Q: The target is the DNA-directed RNA polymerase subunit Rpo11 from DPANN group archaea: MDIDVVEQKKNKIIFKLKGATHTLCNILKKELQEDSHVKVATYSIKHPLTSDPRFIVETDGEDIKKVLVSAAERIKKTSDKFLEAFKKEVK
The starting design is a 94-residue minibinder: VTKKEILKVAKSANLIVAAHLDAFVRAITDDDDDDDDDDYEEERRIPREAAKKLIKIIKGIIRELEEANDDDDEQIKKIIKLLKELLIFLEMFV

In silico complex, binder last:
């Protein structure tokens, strides 16, 4: 998965996620929208079969990198919870 | 298909998800580290190919468990549900 930053400002980023699927984009958007500092979190795919997703994220003054890192860490935590559930059920 | 194999597959999938999200975080934070400390990178070389392989294995395990679950075992049903959710996470990265 490659990231192509189109525009980056203190409170706004526009980037493309090369190789990302619709599923990842929805999960990331949802986690970003859970953050109270995020004013805008959206993505679009011009050609769903061929185009890379393009994200727009804007905050109320919070650091863009901090917000994105937080969202990614919450997704990792959810994956860890699934692993723990597997351990419990397989025992 | 064994309980050890199911757990190993779940651990491998969790590592692949974490590796992809770590790569995302690094790309955003613009980590300008010139230090030649690349011994960590070997396990992350082909995460997409590893994800594709795990998806095939998980689909096979689900199929075997569904076919073998004539006794309507609740533990097997829960394992199947968890495996299907794991597929969703892995498909994020293929």
């Amino acid at each position: 998965m490659d990231i192509d930053v189109v525009e980056q400002k203190k409170n706004k980023i526009i980037f493309k996620l090369k190789g990302a699927t619709h599923t990842l984009c929805n999960i990331l958007k949802k986690e970003l929208q859970e953050d109270s500092h995020v004013k805008v979190a959206t993505y679009s795919i011009k050609h769903p079969l061929t185009s890379d997703p393009r994200f727009i994220v804007e905050t109320d003054g919070e650091d863009i990198k901090k917000v994105l890192v937080s969202a990614a860490e919450r997704i990792k935590k959810t994956s860890d919870k699934f692993l723990e559930a597997f351990k419990k059920e397989v025992k | 298909v064994t309980k050890k194999e199911i757990l190993k597959v779940a651990k491998s999938a969790n590592l692949i998800v974490a590796a992809h999200l770590d790569a995302f975080v690094r790309a955003i934070t613009d980590d300008d580290d010139d230090d030649d400390d690349d011994d960590y990178e070997e396990e992350r070389r082909i995460p997409r190919e590893a994800a594709k392989k795990l998806i095939k294995i998980i689909k096979g395990i689900i199929r075997e468990l569904e076919e073998a679950n004539d006794d309507d075992d609740e533990q097997i049903k829960k394992i199947i549900k968890l495996l299907k959710e794991l597929l969703i996470f892995l498909e994020m990265f293929v």
How does it sit?

A: Every structure and binding effect here is predicted, and none is measured. The binder's first helix runs along the target helix spanning Lys65 to Val90, while binder Phe24 and Ile28 reach hydrophobic residues around target Ile3. Its third helix lies against target Phe82, Phe86 and Glu89.

Q: What do p.Gln75Ser, p.Lys78Arg and p.Leu82Phe do in that third helix?

A: Gln75 hydrogen-bonds to the backbone of target Glu89, Lys78 rests against Glu89, and Leu82 meets target Ala85, Phe86 and Glu89. Predicted binding is about the same, so the baseline stays. Arg78 adds a salt bridge to Glu89 and the new ring reaches target Phe82, but Ser75 loses the hydrogen bond. Gains and losses may cancel.

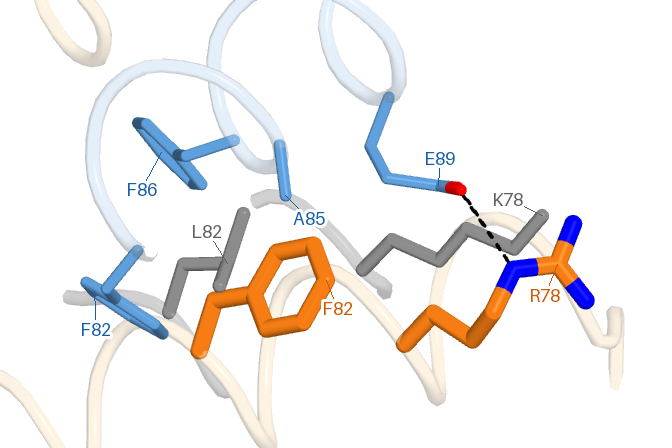
Mutations p.Leu82Phe and p.Lys78Arg beside target Phe82, Ala85, Phe86 and Glu89, with old side chains gray, new ones orange and target residues blue. Throughout, dashed lines are the polar contacts of just the one model drawn; some don't hold up in repeat predictions, and the text doesn't count them.

Q: What if p.Lys78Arg and p.Leu82Phe come with p.Ile28Leu?

A: Ile28, in the first helix, touches target Ile3, Lys65 and Leu68. Again predicted binding hardly moves, and nothing is kept. The salt bridge and ring contact recur, while Leu28 trades target Lys65 for Val69. Extra contacts evidently need not improve a design.

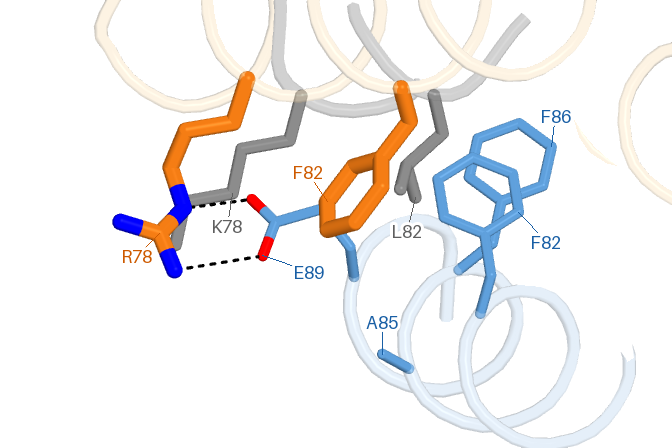
Mutations p.Leu82Phe and p.Lys78Arg near target Phe82, Ala85, Phe86 and Glu89.

Q: And p.Leu82Phe with p.Ala18His and p.Glu85Thr?

A: Ala18, in the first helix, only grazes target Lys76, and Glu85, in the third, lies against target Phe82. This design is a better predicted binder and becomes the baseline. His18 rests on Lys76 and hydrogen-bonds to target Asp80, while binder Phe82 and Thr85 both meet target Phe82. Histidine plausibly fills a polar gap, and threonine removes a charge beside a ring, though neither is tested alone.

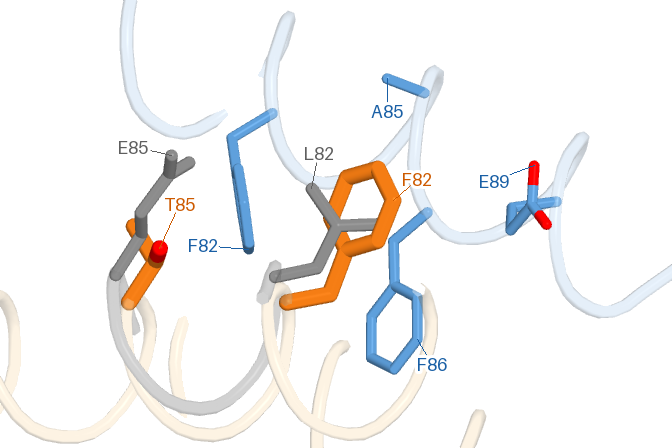
Mutations p.Leu82Phe and p.Glu85Thr with target Phe82, Ala85, Phe86 and Glu89.

Q: How about p.Leu7Val, p.Lys78Arg and p.Ile88Phe?

A: Leu7, early in the first helix, touches target Lys87 and Val90. Lys78 lies against target Glu89, and Ile88, in the third helix, skims target Thr23. There is no clear change in predicted binding, and the baseline holds. Shorter Val7 loses Lys87, perhaps offsetting the Arg78 salt bridge and the fuller contact of Phe88 with Thr23.

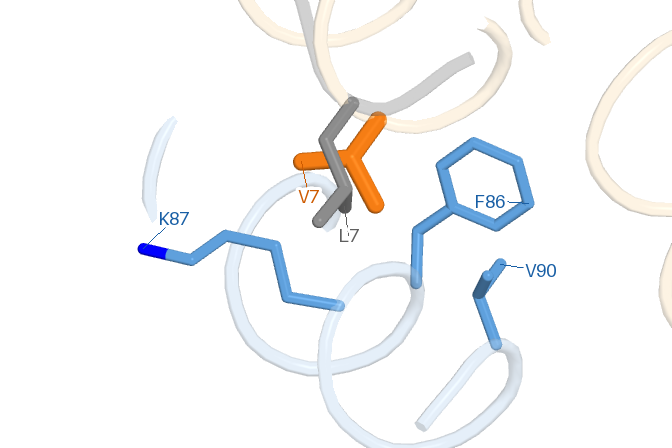
Mutation p.Leu7Val beside target Phe86, Lys87 and Val90.

Q: What comes of p.Ile6Leu, p.Phe24Met and p.Arg48Gln?

A: In the first helix, Ile6 touches target Phe86, and Phe24 sits among target Met1, Ile3, Leu17, Leu28 and Ala72. Arg48, in the second, has no steady partner. Predicted binding is stronger, and all three mutations carry forward. Leu6 meets target Val90, Gln48 brushes target Met1, and Met24 keeps the ring's partners except Ala72. Flexible methionine may let the helix settle differently, since binder Ile28 now reaches target Phe15 and Val25 reaches target Leu68.

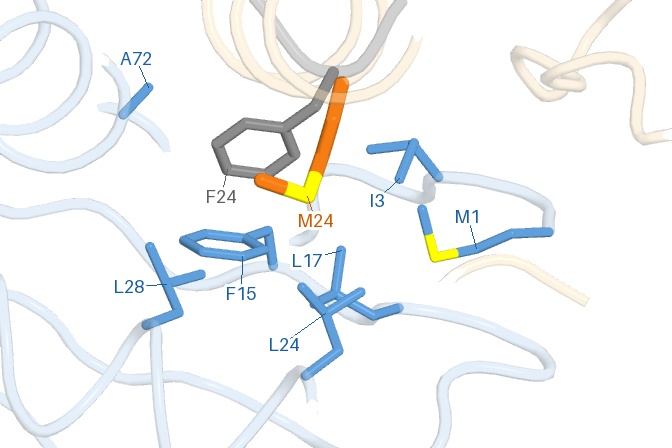
Mutation p.Phe24Met among target Met1, Ile3, Phe15, Leu17, Leu24, Leu28 and Ala72.

Q: What about p.Ala10Thr and p.His18Tyr, both in the first helix?

A: Ala10 lies against target Phe86, and His18 spans target Lys76 and Asp80. The result is a far poorer predicted binder and is discarded. It has no reliable modelled placement, so contacts cannot explain the loss. Branched threonine might crowd Phe86, but tyrosine could also contribute.

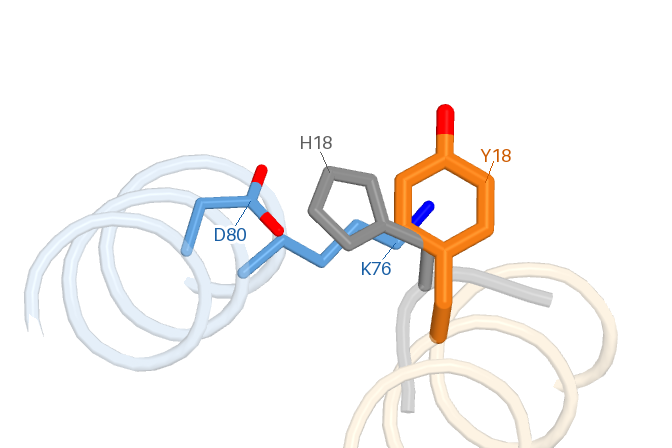
Mutation p.His18Tyr near target Lys76 and Asp80.

Q: How do p.Asn14Arg, p.Arg45Leu and p.Leu83Met fare?

A: Asn14, in the first helix, hydrogen-bonds to target Ser79 and Asp80 and touches target Leu83. Arg45, on a short strand, contacts target Asp2, and binder Leu83 meets target Phe86. Predicted binding weakens, so the baseline stands. Arg14 forms a salt bridge with Asp80 but gives up Ser79, Leu45 loses Asp2, and Met83 keeps Phe86. A charge pair may be a poor substitute for asparagine's close-fitting hydrogen bonds.

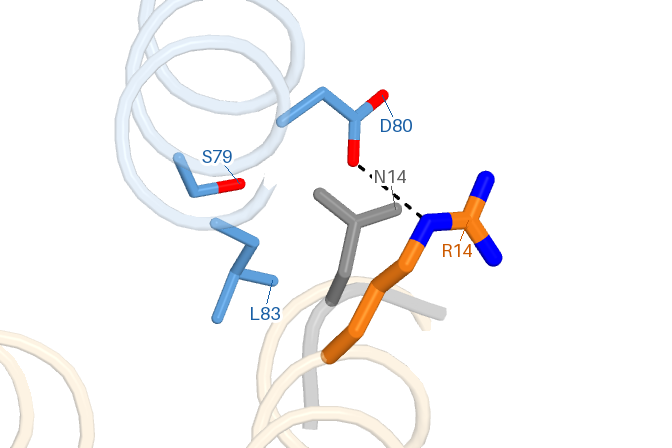
Mutation p.Asn14Arg with target Ser79, Asp80 and Leu83.

Q: And p.Asn14Asp with p.Ile28Leu and p.Gln75Lys?

A: Asn14 holds target Ser79 and Asp80, Ile28 touches target Ile3 and Phe15, and Gln75 bonds to the backbone of target Glu89. Predicted binding is much weaker, and the design is dropped. Leu28 keeps its partners and Lys75 switches to the backbone of target Lys91. Asp14 still makes hydrogen bonds but puts a negative charge beside Asp80, making repulsion a likely contributor.

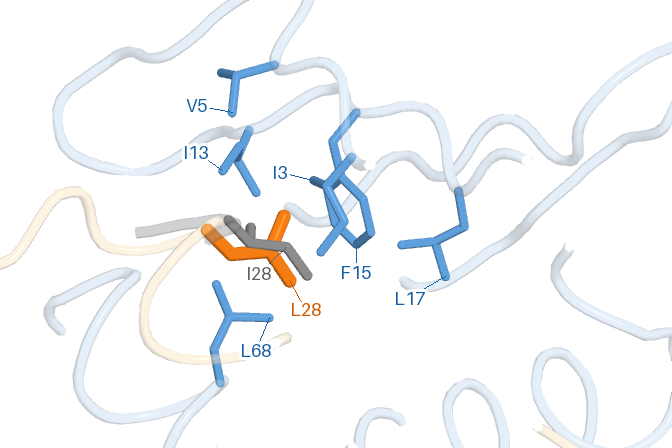
Mutation p.Ile28Leu among target Ile3, Val5, Ile13, Phe15, Leu17 and Leu68.

Q: What happens with p.Lys11Arg, p.His18Tyr and p.Leu21Phe along the first helix?

A: Lys11 skims target Leu83, His18 bonds to target Asp80, and Leu21 rests on target Ile75 and Lys76. This is a poorer predicted binder and is not kept. Tyr18 still bonds to Asp80 and Phe21 adds target Ala72, but Arg11 approaches the like-charged target Lys87. Binder Asn14 also loses its bond to the target Ser79 backbone, so the larger rings may displace the helix.

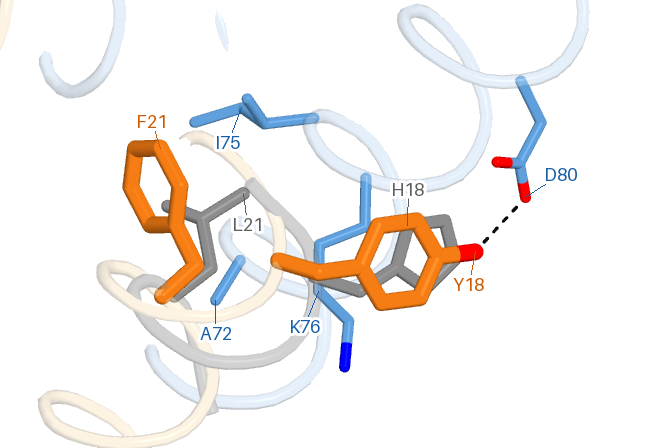
Mutations p.Leu21Phe and p.His18Tyr beside target Ala72, Ile75, Lys76 and Asp80.

Q: What of p.Ala10Leu, p.Val17Ala and p.Ile28Gln, on the same helix?

A: Ala10 meets target Phe86, Val17 grazes target Ser79, and Ile28 touches target Ile3 and Phe15. Predicted binding falls sharply, leaving the baseline in place. The complex is too uncertain to read contacts from. Enlarging position 10 is again a suspect, as is putting polar glutamine against a hydrophobic surface.

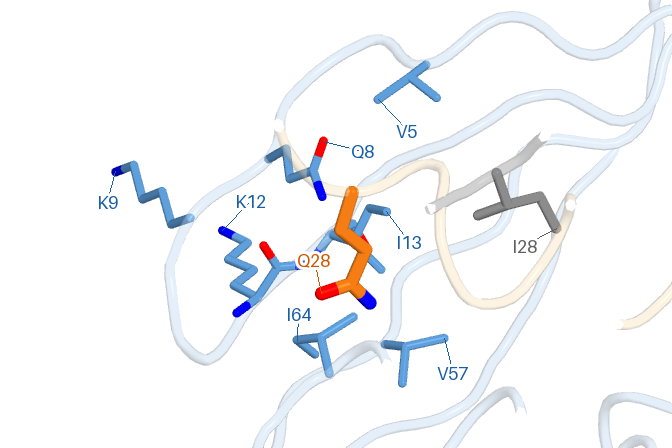
Mutation p.Ile28Gln laid onto the baseline pose, with target Val5, Gln8, Lys9, Lys12, Ile13, Val57 and Ile64.

Q: How about p.Asn14Phe, p.Val25Phe and p.Gln48Arg?

A: Asn14 bonds to target Ser79 and Asp80, Val25 sits against target Leu68 and Val69 further along the helix, and Gln48 brushes target Met1. The design is a much poorer predicted binder and is set aside. No dependable pose emerges. Phenylalanine cannot replace asparagine's side-chain hydrogen bonds, and either ring may be too bulky, but the cause is unresolved.

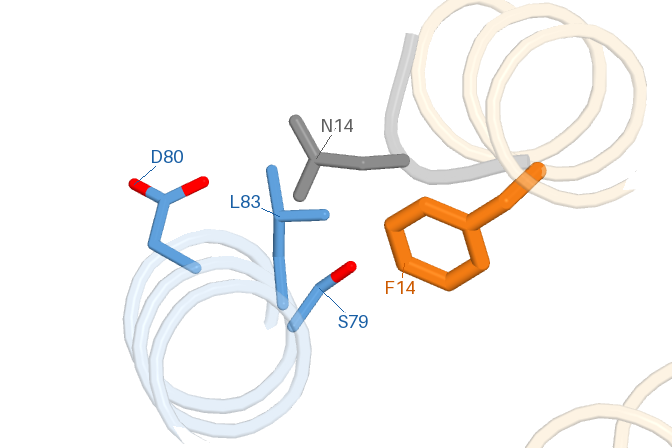
Mutation p.Asn14Phe laid onto the baseline pose, with target Ser79, Asp80 and Leu83.

Q: What do p.Met24Ile, p.Arg44Met and p.Gln75Lys do?

A: Met24 reaches target Met1, Ile3, Leu17 and Leu28. Arg44, on the strand, pairs backbone to backbone with target Ile3, and Gln75 bonds to target Glu89. Predicted binding is weaker, so none is kept. Ile24 loses Leu17 and Leu28, and Lys75 makes only glancing contact. The strand's backbone bonds, from position 44 to Ile3 and from Ile46 to Met1, disappear. Shorter reach and lost strand pairing could both matter.

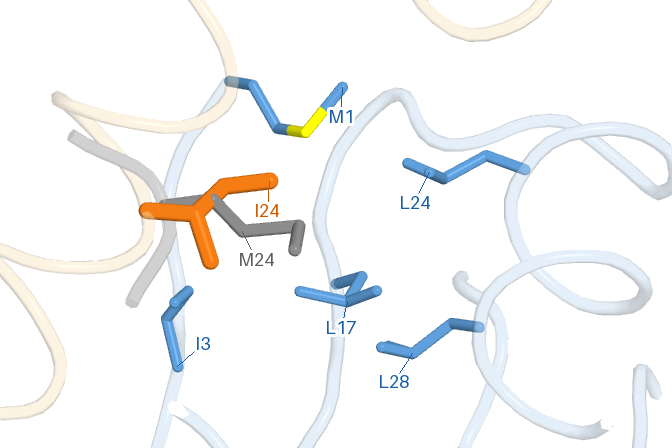
Mutation p.Met24Ile among target Met1, Ile3, Leu17, Leu24 and Leu28.

Q: And p.His18Asp, p.Ile28Trp and p.Ile79Met?

A: His18 spans target Lys76 and Asp80, Ile28 meets target Ile3 and Phe15, and Ile79, in the third helix, skims target Phe86. Much weaker predicted binding rules this design out. Asp18 replaces a hydrogen bond with a like charge near Asp80, while Met79 changes little. Trp28 adds target Leu28 and Leu68, but binder Met24 loses target Leu17 and Leu28, suggesting crowding as well as repulsion.

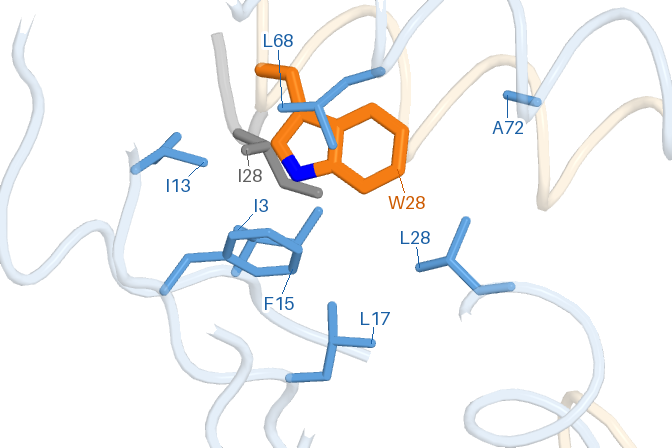
Mutation p.Ile28Trp among target Ile3, Ile13, Phe15, Leu17, Leu28, Leu68 and Ala72.

Q: What follows from p.His18Arg, p.Val25Met and p.Met92Val?

A: His18 bonds to target Asp80, and Val25 touches target Leu68 and Val69. Met92, late in the third helix, meets target Thr23 and Leu24 and makes a backbone hydrogen bond to target Thr21. Predicted binding drops steeply, and the baseline remains. Arg18 loses Asp80 and sits near positive target Lys76, Met25 trades Leu68 for target Ala72, and Val92 loses Thr21. With both an acid and a base nearby, position 18 may tolerate neither charge.

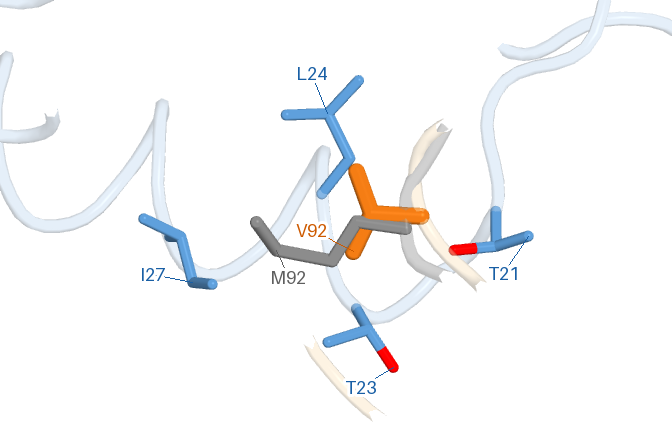
Mutation p.Met92Val beside target Thr21, Thr23, Leu24 and Ile27.

Q: What about p.Ala10Gly with p.Lys78Arg?

A: Ala10 lies against target Phe86, and in this baseline Lys78 already forms a salt bridge with target Glu89. The pair gives stronger predicted binding and makes a new baseline. Arg78 keeps the bridge, while Gly10 only brushes target Leu83 and Phe86. The contacts show no obvious gain. Removing the methyl group may ease a tight fit, consistent with the threonine and leucine designs, but glycine is not tested alone.

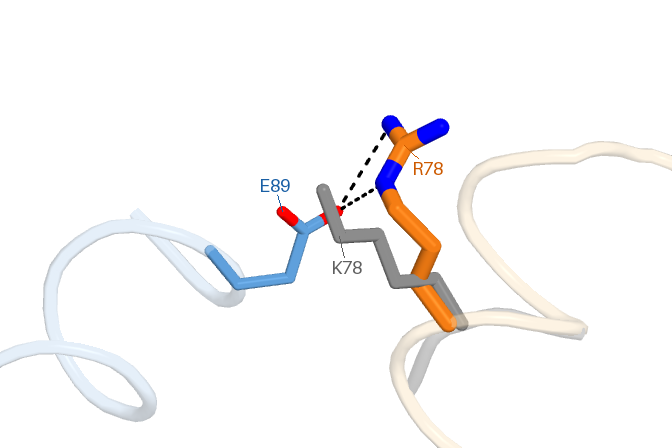
Mutation p.Lys78Arg with target Glu89.

Q: How do p.Lys11Glu and p.Asp30Lys compare?

A: Lys11 skims target Leu83, and Asp30, in a loop, has no steady partner. Predicted binding is essentially unchanged, and neither is kept. Glu11 rests on Leu83 and forms a salt bridge with target Lys87, while Lys30 grazes target Gln8. Binder Asn14 loses its bond to the target Ser79 backbone, which may offset the bridge.

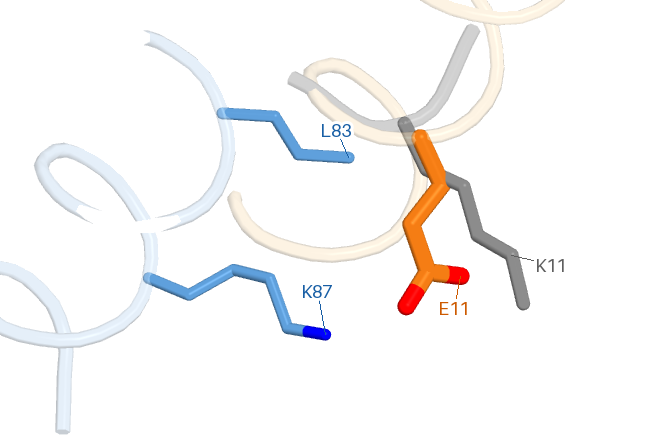
Mutation p.Lys11Glu near target Leu83 and Lys87.

Q: And p.Gln75Ser with p.Phe89Met?

A: Gln75 bonds to target Glu89, and Phe89, also in the third helix, touches target Ser79 and Phe82. This is about as good a predicted binder, so the baseline stays. Ser75 loses the bond and Met89 keeps both partners, suggesting that neither the bond nor the ring is essential.

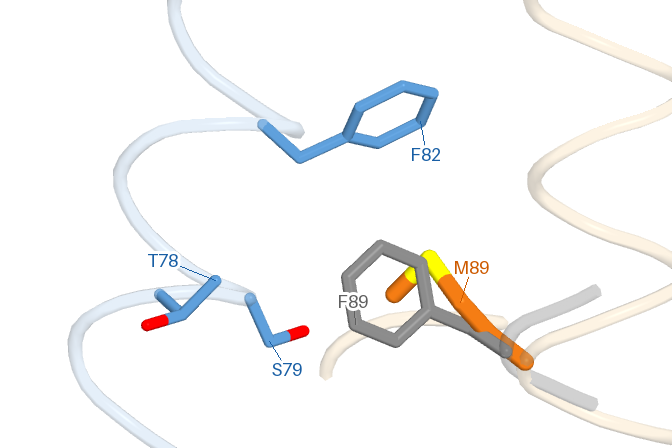
Mutation p.Phe89Met beside target Thr78, Ser79 and Phe82.

Q: What do p.Asp22Asn, p.Asp37Ala and p.Glu66Arg bring?

A: Asp22, in the first helix, forms a salt bridge with target Lys76 despite lying near target Glu73. Asp37, in a loop, and Glu66, in the second helix, have no steady partners. Predicted binding is weaker, and the design is dropped. Asn22 keeps only a hydrogen bond to Lys76, and the other two still make no lasting contact. The lost bridge may matter, though all three mutations also make the binder less negative.

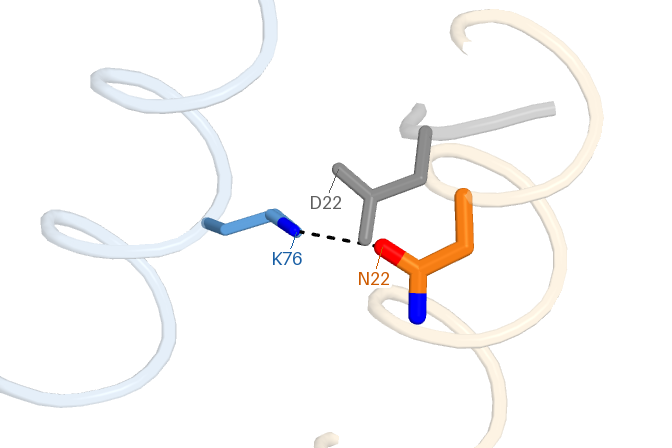
Mutation p.Asp22Asn with target Lys76.

Q: Which design is best overall?

A: It carries p.Ile6Leu, p.Ala10Gly, p.Ala18His, p.Phe24Met, p.Arg48Gln, p.Lys78Arg, p.Leu82Phe and p.Glu85Thr. It is a far better predicted binder than the start, with a confidently modelled interface.
Its sequence is: VTKKELLKVGKSANLIVHAHLDAMVRAITDDDDDDDDDDYEEERRIPQEAAKKLIKIIKGIIRELEEANDDDDEQIKRIIKFLKTLLIFLEMFV

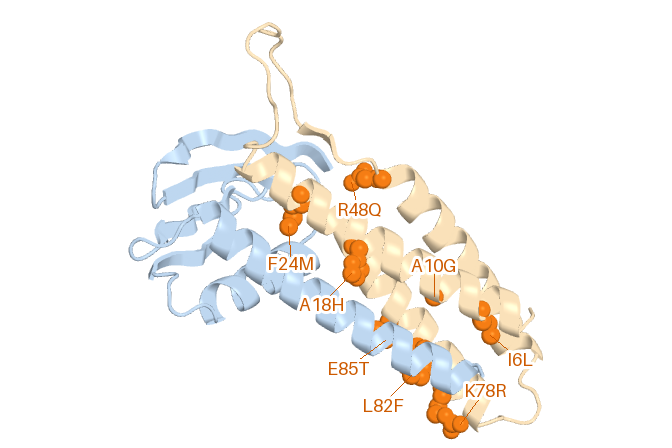
The whole final complex, with the target pale blue, the binder pale orange and side chains that differ from the start as orange spheres.

Q: What does this target want from a binder?

A: Since the mutations come in groups, single-position lessons are inferences. The predictions favor compact, neutral hydrogen bonders facing target Ser79 and Asp80, namely Asn14 and His18, with acidic Asp22 opposite target Lys76 and very little bulk at position 10.

They favor flexible Met24 and moderately sized aliphatic residues at 21, 25 and 28, along the hydrophobic surface formed by target Met1, Ile3, Phe15, Leu68 and Ile75. The binder strand at 44 to 46 should stay paired with target Met1 and Ile3. In the third helix, they favor hydrophobic side chains at 82 and 89 against target Phe82, a basic residue at 78 for target Glu89, and Met92 by target Thr21 and Leu24.

They disfavor charges at 14 or 18, anything larger than alanine at 10, and bulky rings at 14, 18, 21, 25 or 28, even where those rings add contacts.